# Reshaping an antibody around a glutamate-bearing loop

A glutamate, set in a short loop between helices, was the most distinctive residue of this site. The target was a putative transcriptional regulator from Clostridium, possibly a single domain of it, and the binder was an antibody Fv. All structures and binding outcomes here came from computational prediction, not measurement.

Target sequence: MIEIKLQNILNREERSLNWVSIKTGIAYSTLHKLNNNNTTSISFNTLDALCKLFKCKLTDIIDFVDEEKR

Starting antibody: VH: EVHLQQSGPELVKPGASVKMSCKTSGYTFTRYTIHWMKQSHGKSLEWIGGIYPGNGDITYNQKFKVRATLTVGRSSSTAYMDLRSLTSEDSAVYYCVRSSWIGDRLIRVWGAGTTVTVSS VL: DIVLTQSPGSLTVSLGQRATISCRASESVDSDGEIDLHWYQQKPGQSPKLLIYRASNLAFGIPARFNGSGSGTDFALTINPVEADDVATYFCQQRDDYLWTFGGGTKLEIK

Folding the sequences together gives this model.
């Protein structure tokens, strides 16, 4: 299953979702859904903005997780 | 529940080193930064630095960078701070703190502190 | 580094009265568009406890008689009414650009 790992980045960077919304221009409601794994899609623009903001790799944001390991 | 258990008090001589520990429980150790603070008696707090156990990244306050070393033991879920070349000015209580934003709520959990006394 | 200057250094009030503690920052603490100023209570022999985050939000379990306010460089913590359990030292704190700094503290005493 696809897992959004944004909260791990928030913990590492110690930044709130509101701060991310301000810095990226992404709507807070979009980030909230992503952070709760409550979405069925994510745009390339959103992925690009998050990776640029946190200077991280795509796999730090989104990953495929084997359900047996979960 | 999240808990940070700090090591016991240290009585050391000037010039010595001390290594203190912060054993964590109740959460995934590798996913949250641990910060270290110094509080001299009757004074405010000074931030020493933070370490993210997930990748080992460390940020130091430049005031402490020469003499402080932050490390972690992932298998024991324990953060460590080593202070070198101690003087009487290092006599203080040292705290570990887990800090995170869960959504838009700030959550900070403090250890009880390790008292270091440097005396001749 | 952003310097936080608290006033007064100590404050004595009667039970049931209002206590107000000021924190002034050397630079704005909302430069990233989010206020990064927090308040702590520290009782003798204890570690600090978070009271207020982002200037005005009560931390979990903190009673509503604690109130935070302010923006830019000027912030205040108000305790109303003051109770005996409030005898403590209070600190403001900011973490702009990952660097933590603390105010010098304000000691609250009763009577």
């Amino acid at each position: 299953m696809i897992e959004i790992k944004l909260q791990n980045i928030l913990n590492r960077e110690e930044r709130s979702l509101n701060w991310v919304s301000i810095k990226t221009g992404i709507a807070y409601s979009t980030l909230h859904k992503l952070n709760n794994n409550n979405t069925t899609s994510i745009s390339f623009n959103t992925l690009d903005a998050l990776c640029k903001l946190f200077k991280c790799k795509l796999t730090d944001i989104i990953d495929f997780v084997d359900e047996e390991k979960r | 529940e999240v808990h940070l258990q700090q090591s016991g008090p240290e009585l050391v001589k000037p010039g010595a080193s001390v290594k203190m520990s912060c054993k964590t429980s109740g959460y995934t150790f590798t996913r949250y930064t641990i910060h270290w603070m110094k509080q001299s008696h009757g004074k405010s707090l000074e931030w020493i630095g933070g370490i993210y156990p997930g990748n080992g990244d460390i940020t130091y306050n430049q005031k402490f960078k020469v003499r402080a070393t932050l490390t972690v033991g992932r298998s024991s879920s324990t953060a460590y701070m080593d202070l070198r070349s101690l003087t009487s000015e290092d006599s203080a209580v040292y705290y570990c703190v887990r800090s995170s934003w869960i959504g838009d709520r700030l959550i900070r959990v403090w250890g009880a502190g390790t008292t270091v006394t440097v005396s001749s | 580094d952003i310097v936080l200057t608290q006033s007064p250094g100590s404050l004595t009030v009667s039970l049931g009265q209002r206590a107000t503690i000021s924190c002034r920052a050397s630079e704005s603490v909302d430069s990233d568009g989010e206020i990064d100023l927090h308040w702590y209570q520290q009782k003798p022999g204890q570690s600090p406890k978070l009271l207020i985050y982002r200037a005005s939000n009560l931390a979990f379990g903190i009673p509503a008689r604690f109130n935070g306010s302010g923006s830019g460089t000027d912030f205040a913590l108000t305790i109303n009414p003051v109770e005996a359990d409030d005898v403590a030292t209070y600190f403001c704190q900011q973490r702009d650009d990952y660097l933590w700094t603390f105010g010098g503290g304000t000691k609250l005493e009763i009577k």

Heavy- and light-chain residues carry the prefixes H: and L:, and target residues carry none. Numbering runs sequentially along each chain, not by an antibody convention.

At the start, that glutamate, Glu14, hydrogen-bonded to H:His35 and, through its backbone, to H:Trp101 and L:Arg95. On the flanking helices, H:Tyr52 lay against Arg12 and H:Asp104 bonded to Tyr28. Each mutant was built on and compared with the reference, the best design up to that point.

## 1. H:Ser100Asp, L:Asp32Glu

Changing H:serine 100 to aspartate and L:aspartate 32 to glutamate gave a mutant predicted to bind less strongly than the reference. Before and after, H:100 only grazed Asn11, and L:32 only brushed Ile22 and Lys23. The longer acid found no salt bridge to that lysine, and the contacts did not explain the loss.

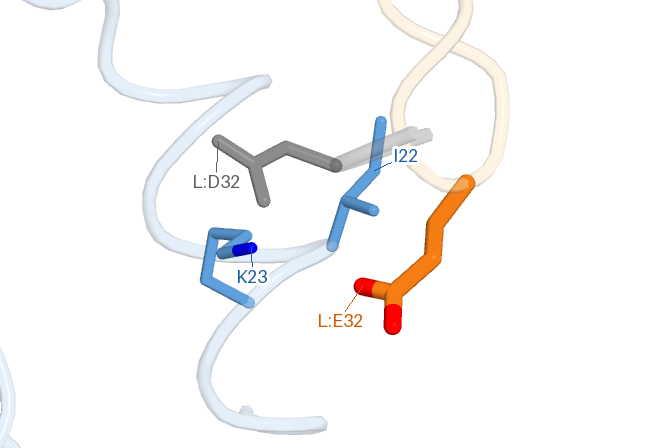
L:Asp32Glu near Ile22 and Lys23, overlaid on the new pose, with the old side chain gray, the new one orange and target residues blue. The close-ups each come from a single predicted structure, whose polar contacts are dashed; a bond that most other predictions lack is treated as absent in the text.

## 2. H:Thr33Phe, L:Asp32Arg

The predicted effect of H:threonine 33 to phenylalanine with L:aspartate 32 to arginine was strongly unfavorable. The mutant could not be placed reliably. A ring may have crowded the space by Asn11, Arg12 and Glu14, which the threonine had touched lightly, or Lys23 may have repelled the arginine.

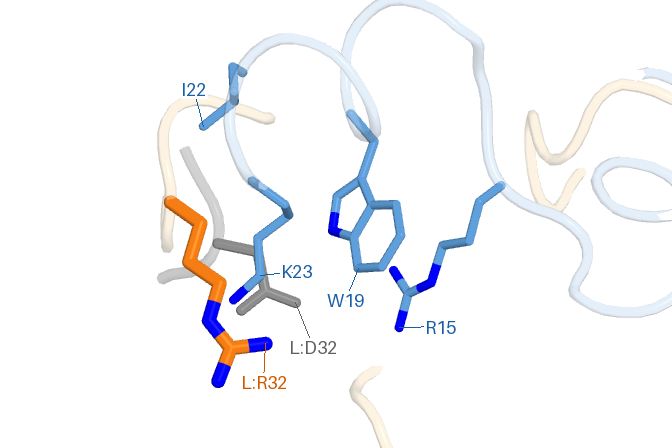
L:Asp32Arg laid onto the reference pose, with Arg15, Trp19, Ile22 and Lys23.

## 3. H:Arg31Glu, H:Trp101Phe, L:Gly33Glu, L:Glu34Ser

With H:arginine 31 to glutamate, H:tryptophan 101 to phenylalanine, L:glycine 33 to glutamate and L:glutamate 34 to serine applied, predicted binding was reduced. The tryptophan in CDR-H3 had covered Glu14, Arg15 and Ser16, whereas phenylalanine held no lasting contact. L:Ser34 lost the glutamate's hold on Ser16 and Trp19, H:31 lost its backbone bond to Asn11, and L:33 still only skimmed Ile22. Any of these losses could have contributed.

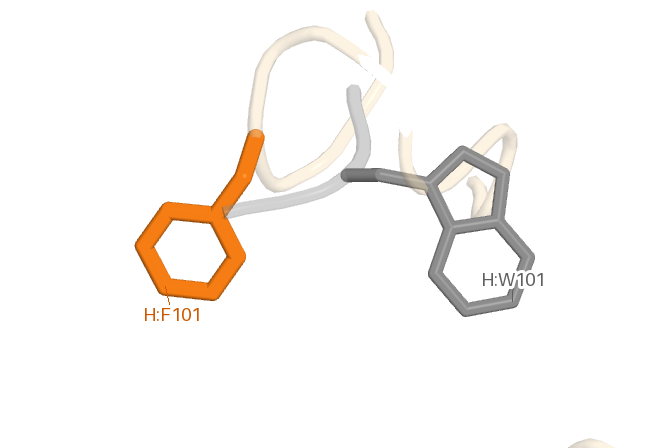
H:Trp101Phe, with the old binder laid onto the new pose and no target residue close enough to draw.

## 4. H:Trp101Tyr, H:Gly103Asn

The mutant combining H:tryptophan 101 to tyrosine and H:glycine 103 to asparagine was classed as affinity-enhancing in the prediction, and became the reference. Tyrosine still covered the loop, though without the bond to the Glu14 backbone. Where glycine had hardly met the target, asparagine packed against Leu17 and His32, hydrogen-bonded to Asn35 and Asn36, and made backbone bonds to Gln7 and Leu17. An amide both donates and accepts hydrogen bonds, which plausibly suited this asparagine-lined patch.

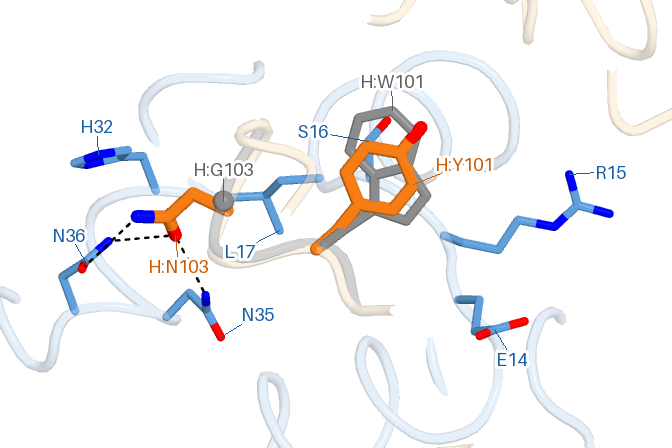
H:Trp101Tyr and H:Gly103Asn with Glu14, Arg15, Ser16, Leu17, His32, Asn35 and Asn36.

## 5. L:Gly33Ile, L:Arg54Phe

Together, L:glycine 33 to isoleucine and L:arginine 54 to phenylalanine were expected to lower affinity. Isoleucine reached Trp19, Ile22 and Lys23, but phenylalanine lost the arginine's faint contact with Ser16 and Asn18. L:Glu34 also came off Trp19, and L:Arg95 traded its backbone bond to Glu14 for a salt bridge. These mixed changes offered no clear cause.

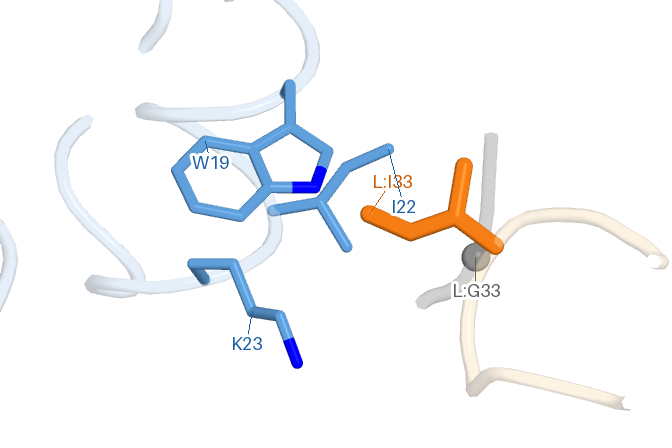
L:Gly33Ile beside Trp19, Ile22 and Lys23.

## 6. H:Tyr52Trp, H:Asn55Asp, H:Tyr101Leu, L:Arg54Lys

Mutating H:tyrosine 52 to tryptophan, H:asparagine 55 to aspartate, H:tyrosine 101 to leucine and L:arginine 54 to lysine left a much weaker predicted binder, with no dependable pose. H:55 and L:54 had made little or no contact. The likelier causes were the loss of the ring over the Glu14 loop or the extra bulk against Arg12.

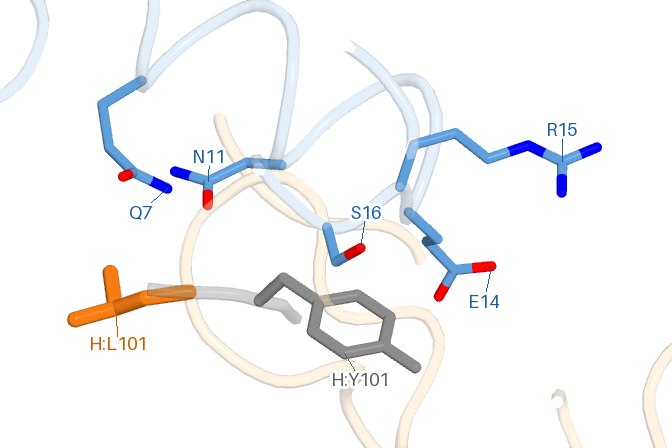
H:Tyr101Leu laid onto the reference pose, with Gln7, Asn11, Glu14, Arg15 and Ser16.

## 7. H:Arg31Leu, H:Pro53Ala, H:Ser99Asp, L:Gly33Ile

The mutant carrying H:arginine 31 to leucine, H:proline 53 to alanine, H:serine 99 to aspartate and L:glycine 33 to isoleucine was predicted to bind more strongly, and all four were kept. Leucine rested on Asn8, as arginine had by then, and H:53 remained out of contact. Isoleucine again met the nonpolar surface of Trp19, Ile22 and the Lys23 stem. Aspartate pressed against Glu14 despite their like charges, perhaps tolerated because L:Arg95 now formed a salt bridge there. No single mutation could be credited.

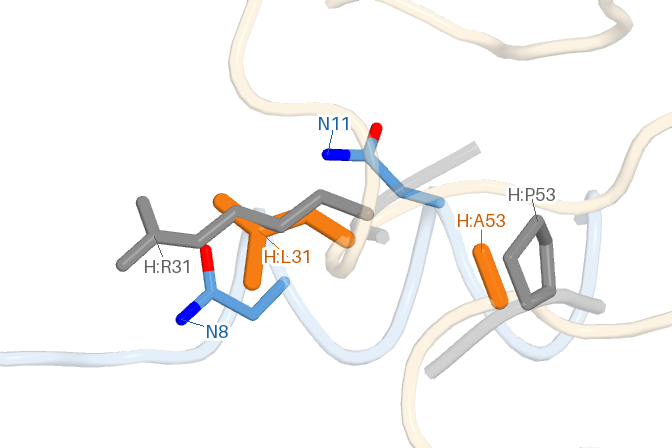
H:Arg31Leu and H:Pro53Ala with Asn8 and Asn11.

## 8. H:Leu31Ser, H:Tyr101Asn

For H:leucine 31 to serine with H:tyrosine 101 to asparagine, the computed effect on binding was very unfavorable. No trustworthy complex emerged. Both side chains shrank, presumably giving up packing on Asn8 and across the Glu14 loop.

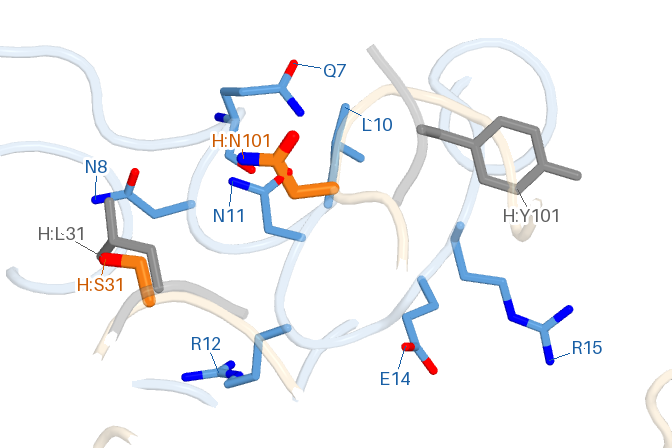
H:Tyr101Asn and H:Leu31Ser laid onto the reference pose, with Gln7, Asn8, Asn11 and Glu14 among the target residues.

## 9. H:Leu31Val, H:Asp99Ser, H:Tyr101Phe, L:Ile33Gln

Once H:leucine 31 to valine, H:aspartate 99 to serine, H:tyrosine 101 to phenylalanine and L:isoleucine 33 to glutamine were applied, predicted binding fell sharply. The pose shifted: valine left Asn8, glutamine only brushed Ile22, and H:Asn103 lost its backbone bond to Leu17. New bonds, including one from serine to Glu14, did not compensate. Phenylalanine again failed to engage the loop, hinting that this ring needed a polar group.

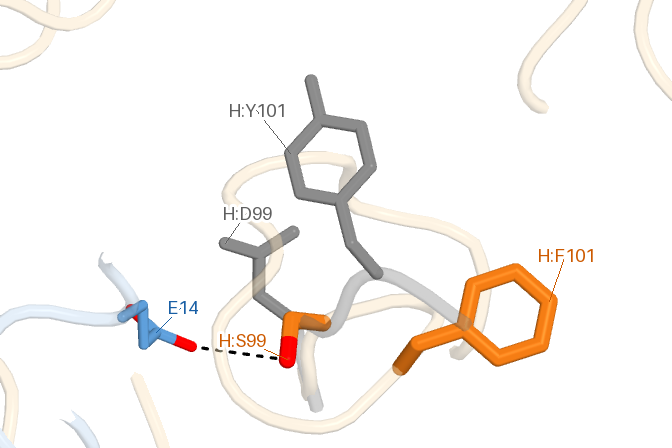
H:Tyr101Phe and H:Asp99Ser with Glu14, the old binder laid onto the new pose.

## 10. H:Tyr32Gln, H:Asn103His

Pairing H:tyrosine 32 to glutamine with H:asparagine 103 to histidine was predicted to be severely affinity-reducing, and the binding geometry became uncertain. The tyrosine had both packed on and bonded to Asn11. Histidine may also have fitted poorly where the smaller amide had reached Asn35 and Asn36.

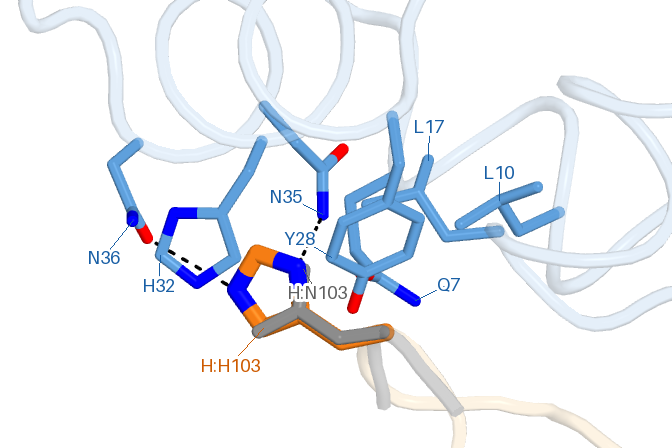
H:Asn103His with Leu17, His32, Asn35, Asn36 and neighboring target residues.

## 11. H:Thr33Tyr, H:Asp99Ser, H:Tyr101Trp, L:Val29Ala

The combination of H:threonine 33 to tyrosine, H:aspartate 99 to serine, H:tyrosine 101 to tryptophan and L:valine 29 to alanine was expected to lower affinity greatly. It yielded no credible pose. The serine and tryptophan had both been accommodated in the starting design, and L:29 had no stable contact. Suspicion therefore fell on H:33, where a ring again replaced a small residue beside Glu14.

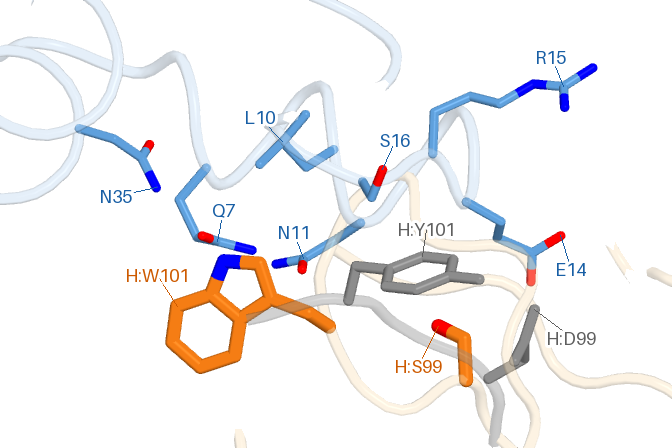
H:Tyr101Trp and H:Asp99Ser laid onto the reference pose, with Asn11, Glu14, Arg15 and Ser16 among the target residues.

## 12. H:Leu31Gly, H:Asn103Gly

Changing H:leucine 31 to glycine and H:asparagine 103 to glycine made a weaker binder in the prediction. H:31 lost Asn8. H:Gly103 still made backbone bonds to Gln7 and Leu17, but the Leu17 packing and the bonds to Asn35 and Asn36 disappeared. Backbone contacts apparently could not replace the two side chains.

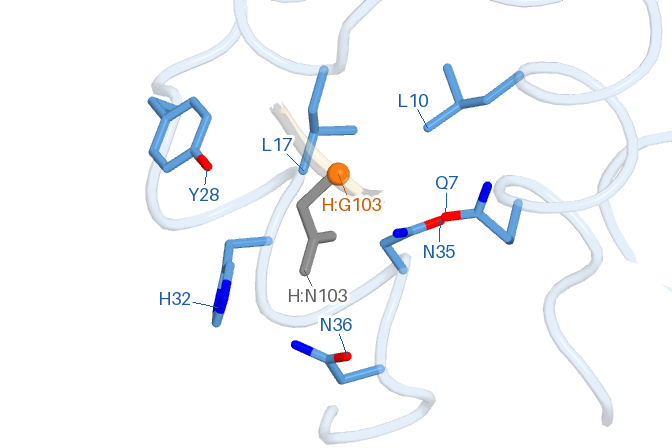
H:Asn103Gly with Gln7, Leu17, Asn35, Asn36 and neighboring target residues.

## 13. H:Ser100Asn, H:Asp104Ser, L:Glu34Leu, L:Arg95Gly

A mutant with H:serine 100 to asparagine, H:aspartate 104 to serine, L:glutamate 34 to leucine and L:arginine 95 to glycine was predicted to bind far less strongly. It could not be positioned with confidence. H:100 had been peripheral, but the aspartate had bonded to Tyr28 and the Leu17 and Asn18 backbone, the glutamate to Ser16 and Asn18, and the arginine to Glu14. Removing these charged anchors together probably undid the interface.

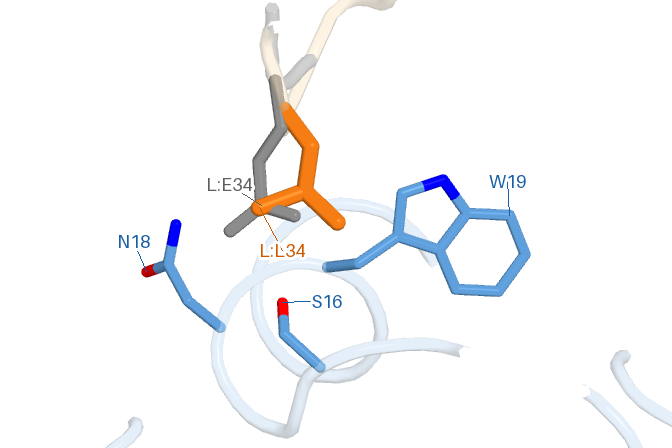
L:Glu34Leu laid onto the reference pose, with Ser16, Asn18 and Trp19.

## 14. H:Asn103Leu, L:Arg95Lys

The modelled effect of H:asparagine 103 to leucine with L:arginine 95 to lysine was unfavorable for binding. Leucine packed against His32 and Asn35 but could not make the amide's hydrogen bonds. Lysine kept the Glu14 salt bridge without the arginine's packing. Matching size or charge alone seemed insufficient.

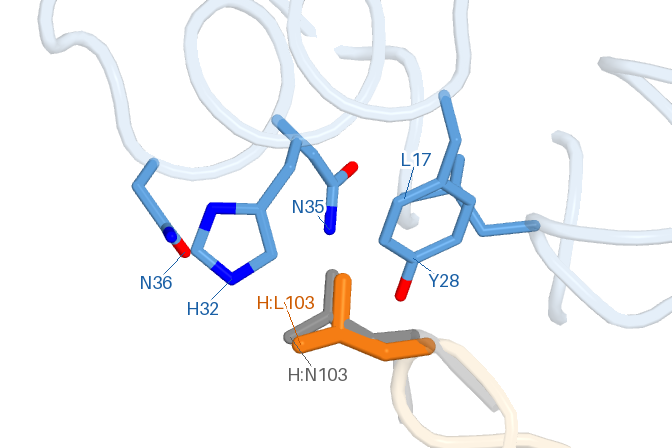
H:Asn103Leu with Leu17, Tyr28, His32, Asn35 and Asn36.

## 15. L:Arg54Phe, L:Asp97Asn

With L:arginine 54 to phenylalanine and L:aspartate 97 to asparagine applied, predicted binding was enhanced, and this mutant became the reference. Unlike in mutant 5, phenylalanine settled against Ser16, while asparagine gave up a salt bridge to Arg15. H:Tyr101 gained bonds to Asn11 and the Glu14 backbone, and H:Asn103 to Gln7, although H:Tyr32 and L:Glu34 each lost a bond. The benefit may have come from a better-seated CDR-H3.

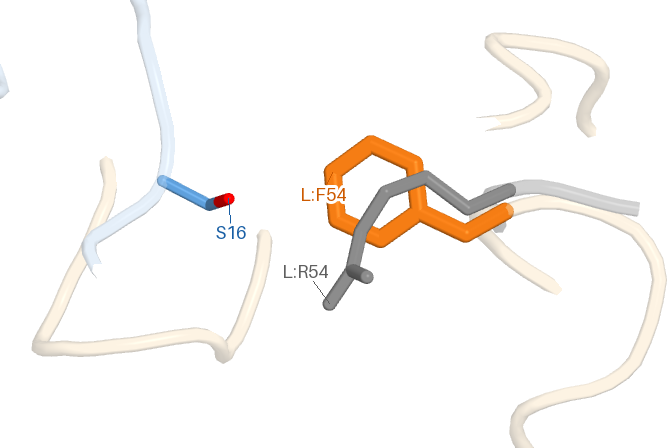
L:Arg54Phe beside Ser16.

## The resulting design

Mutant 15 was the best overall, with a confidently modelled interface and far better predicted binding than the start. It carried H:Leu31, H:Ala53, H:Asp99, H:Tyr101, H:Asn103, L:Ile33, L:Phe54 and L:Asn97.

Final antibody: VH: EVHLQQSGPELVKPGASVKMSCKTSGYTFTLYTIHWMKQSHGKSLEWIGGIYAGNGDITYNQKFKVRATLTVGRSSSTAYMDLRSLTSEDSAVYYCVRDSYINDRLIRVWGAGTTVTVSS VL: DIVLTQSPGSLTVSLGQRATISCRASESVDSDIEIDLHWYQQKPGQSPKLLIYFASNLAFGIPARFNGSGSGTDFALTINPVEADDVATYFCQQRDNYLWTFGGGTKLEIK

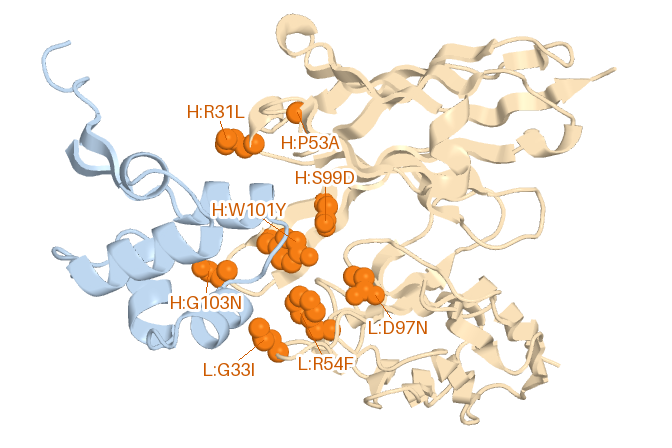
The final complex, with the target pale blue, the binder pale orange and side chains that differ from the start as orange spheres.

## What the target wanted

The predictions favored an interface built on CDR-H3: a hydrogen-bonding aromatic at H:101 across the Glu14 loop, a small amide at H:103 facing Asn35 and Asn36, and an acid at H:104 toward Tyr28. Around these they favored H:His35 and L:Arg95 at Glu14, L:Glu34 at Ser16, and tyrosines at H:32 and H:52 against Asn11 and Arg12. Leucine at H:31, isoleucine at L:33 and phenylalanine at L:54 supplied nonpolar packing, though the last two also appeared in a weaker predicted binder.

The predictions argued against rings at H:33, against phenylalanine or non-aromatic residues at H:101, against replacing the H:103 amide, and against stripping the charged anchors. Since every mutant combined several mutations, these preferences remained inferences.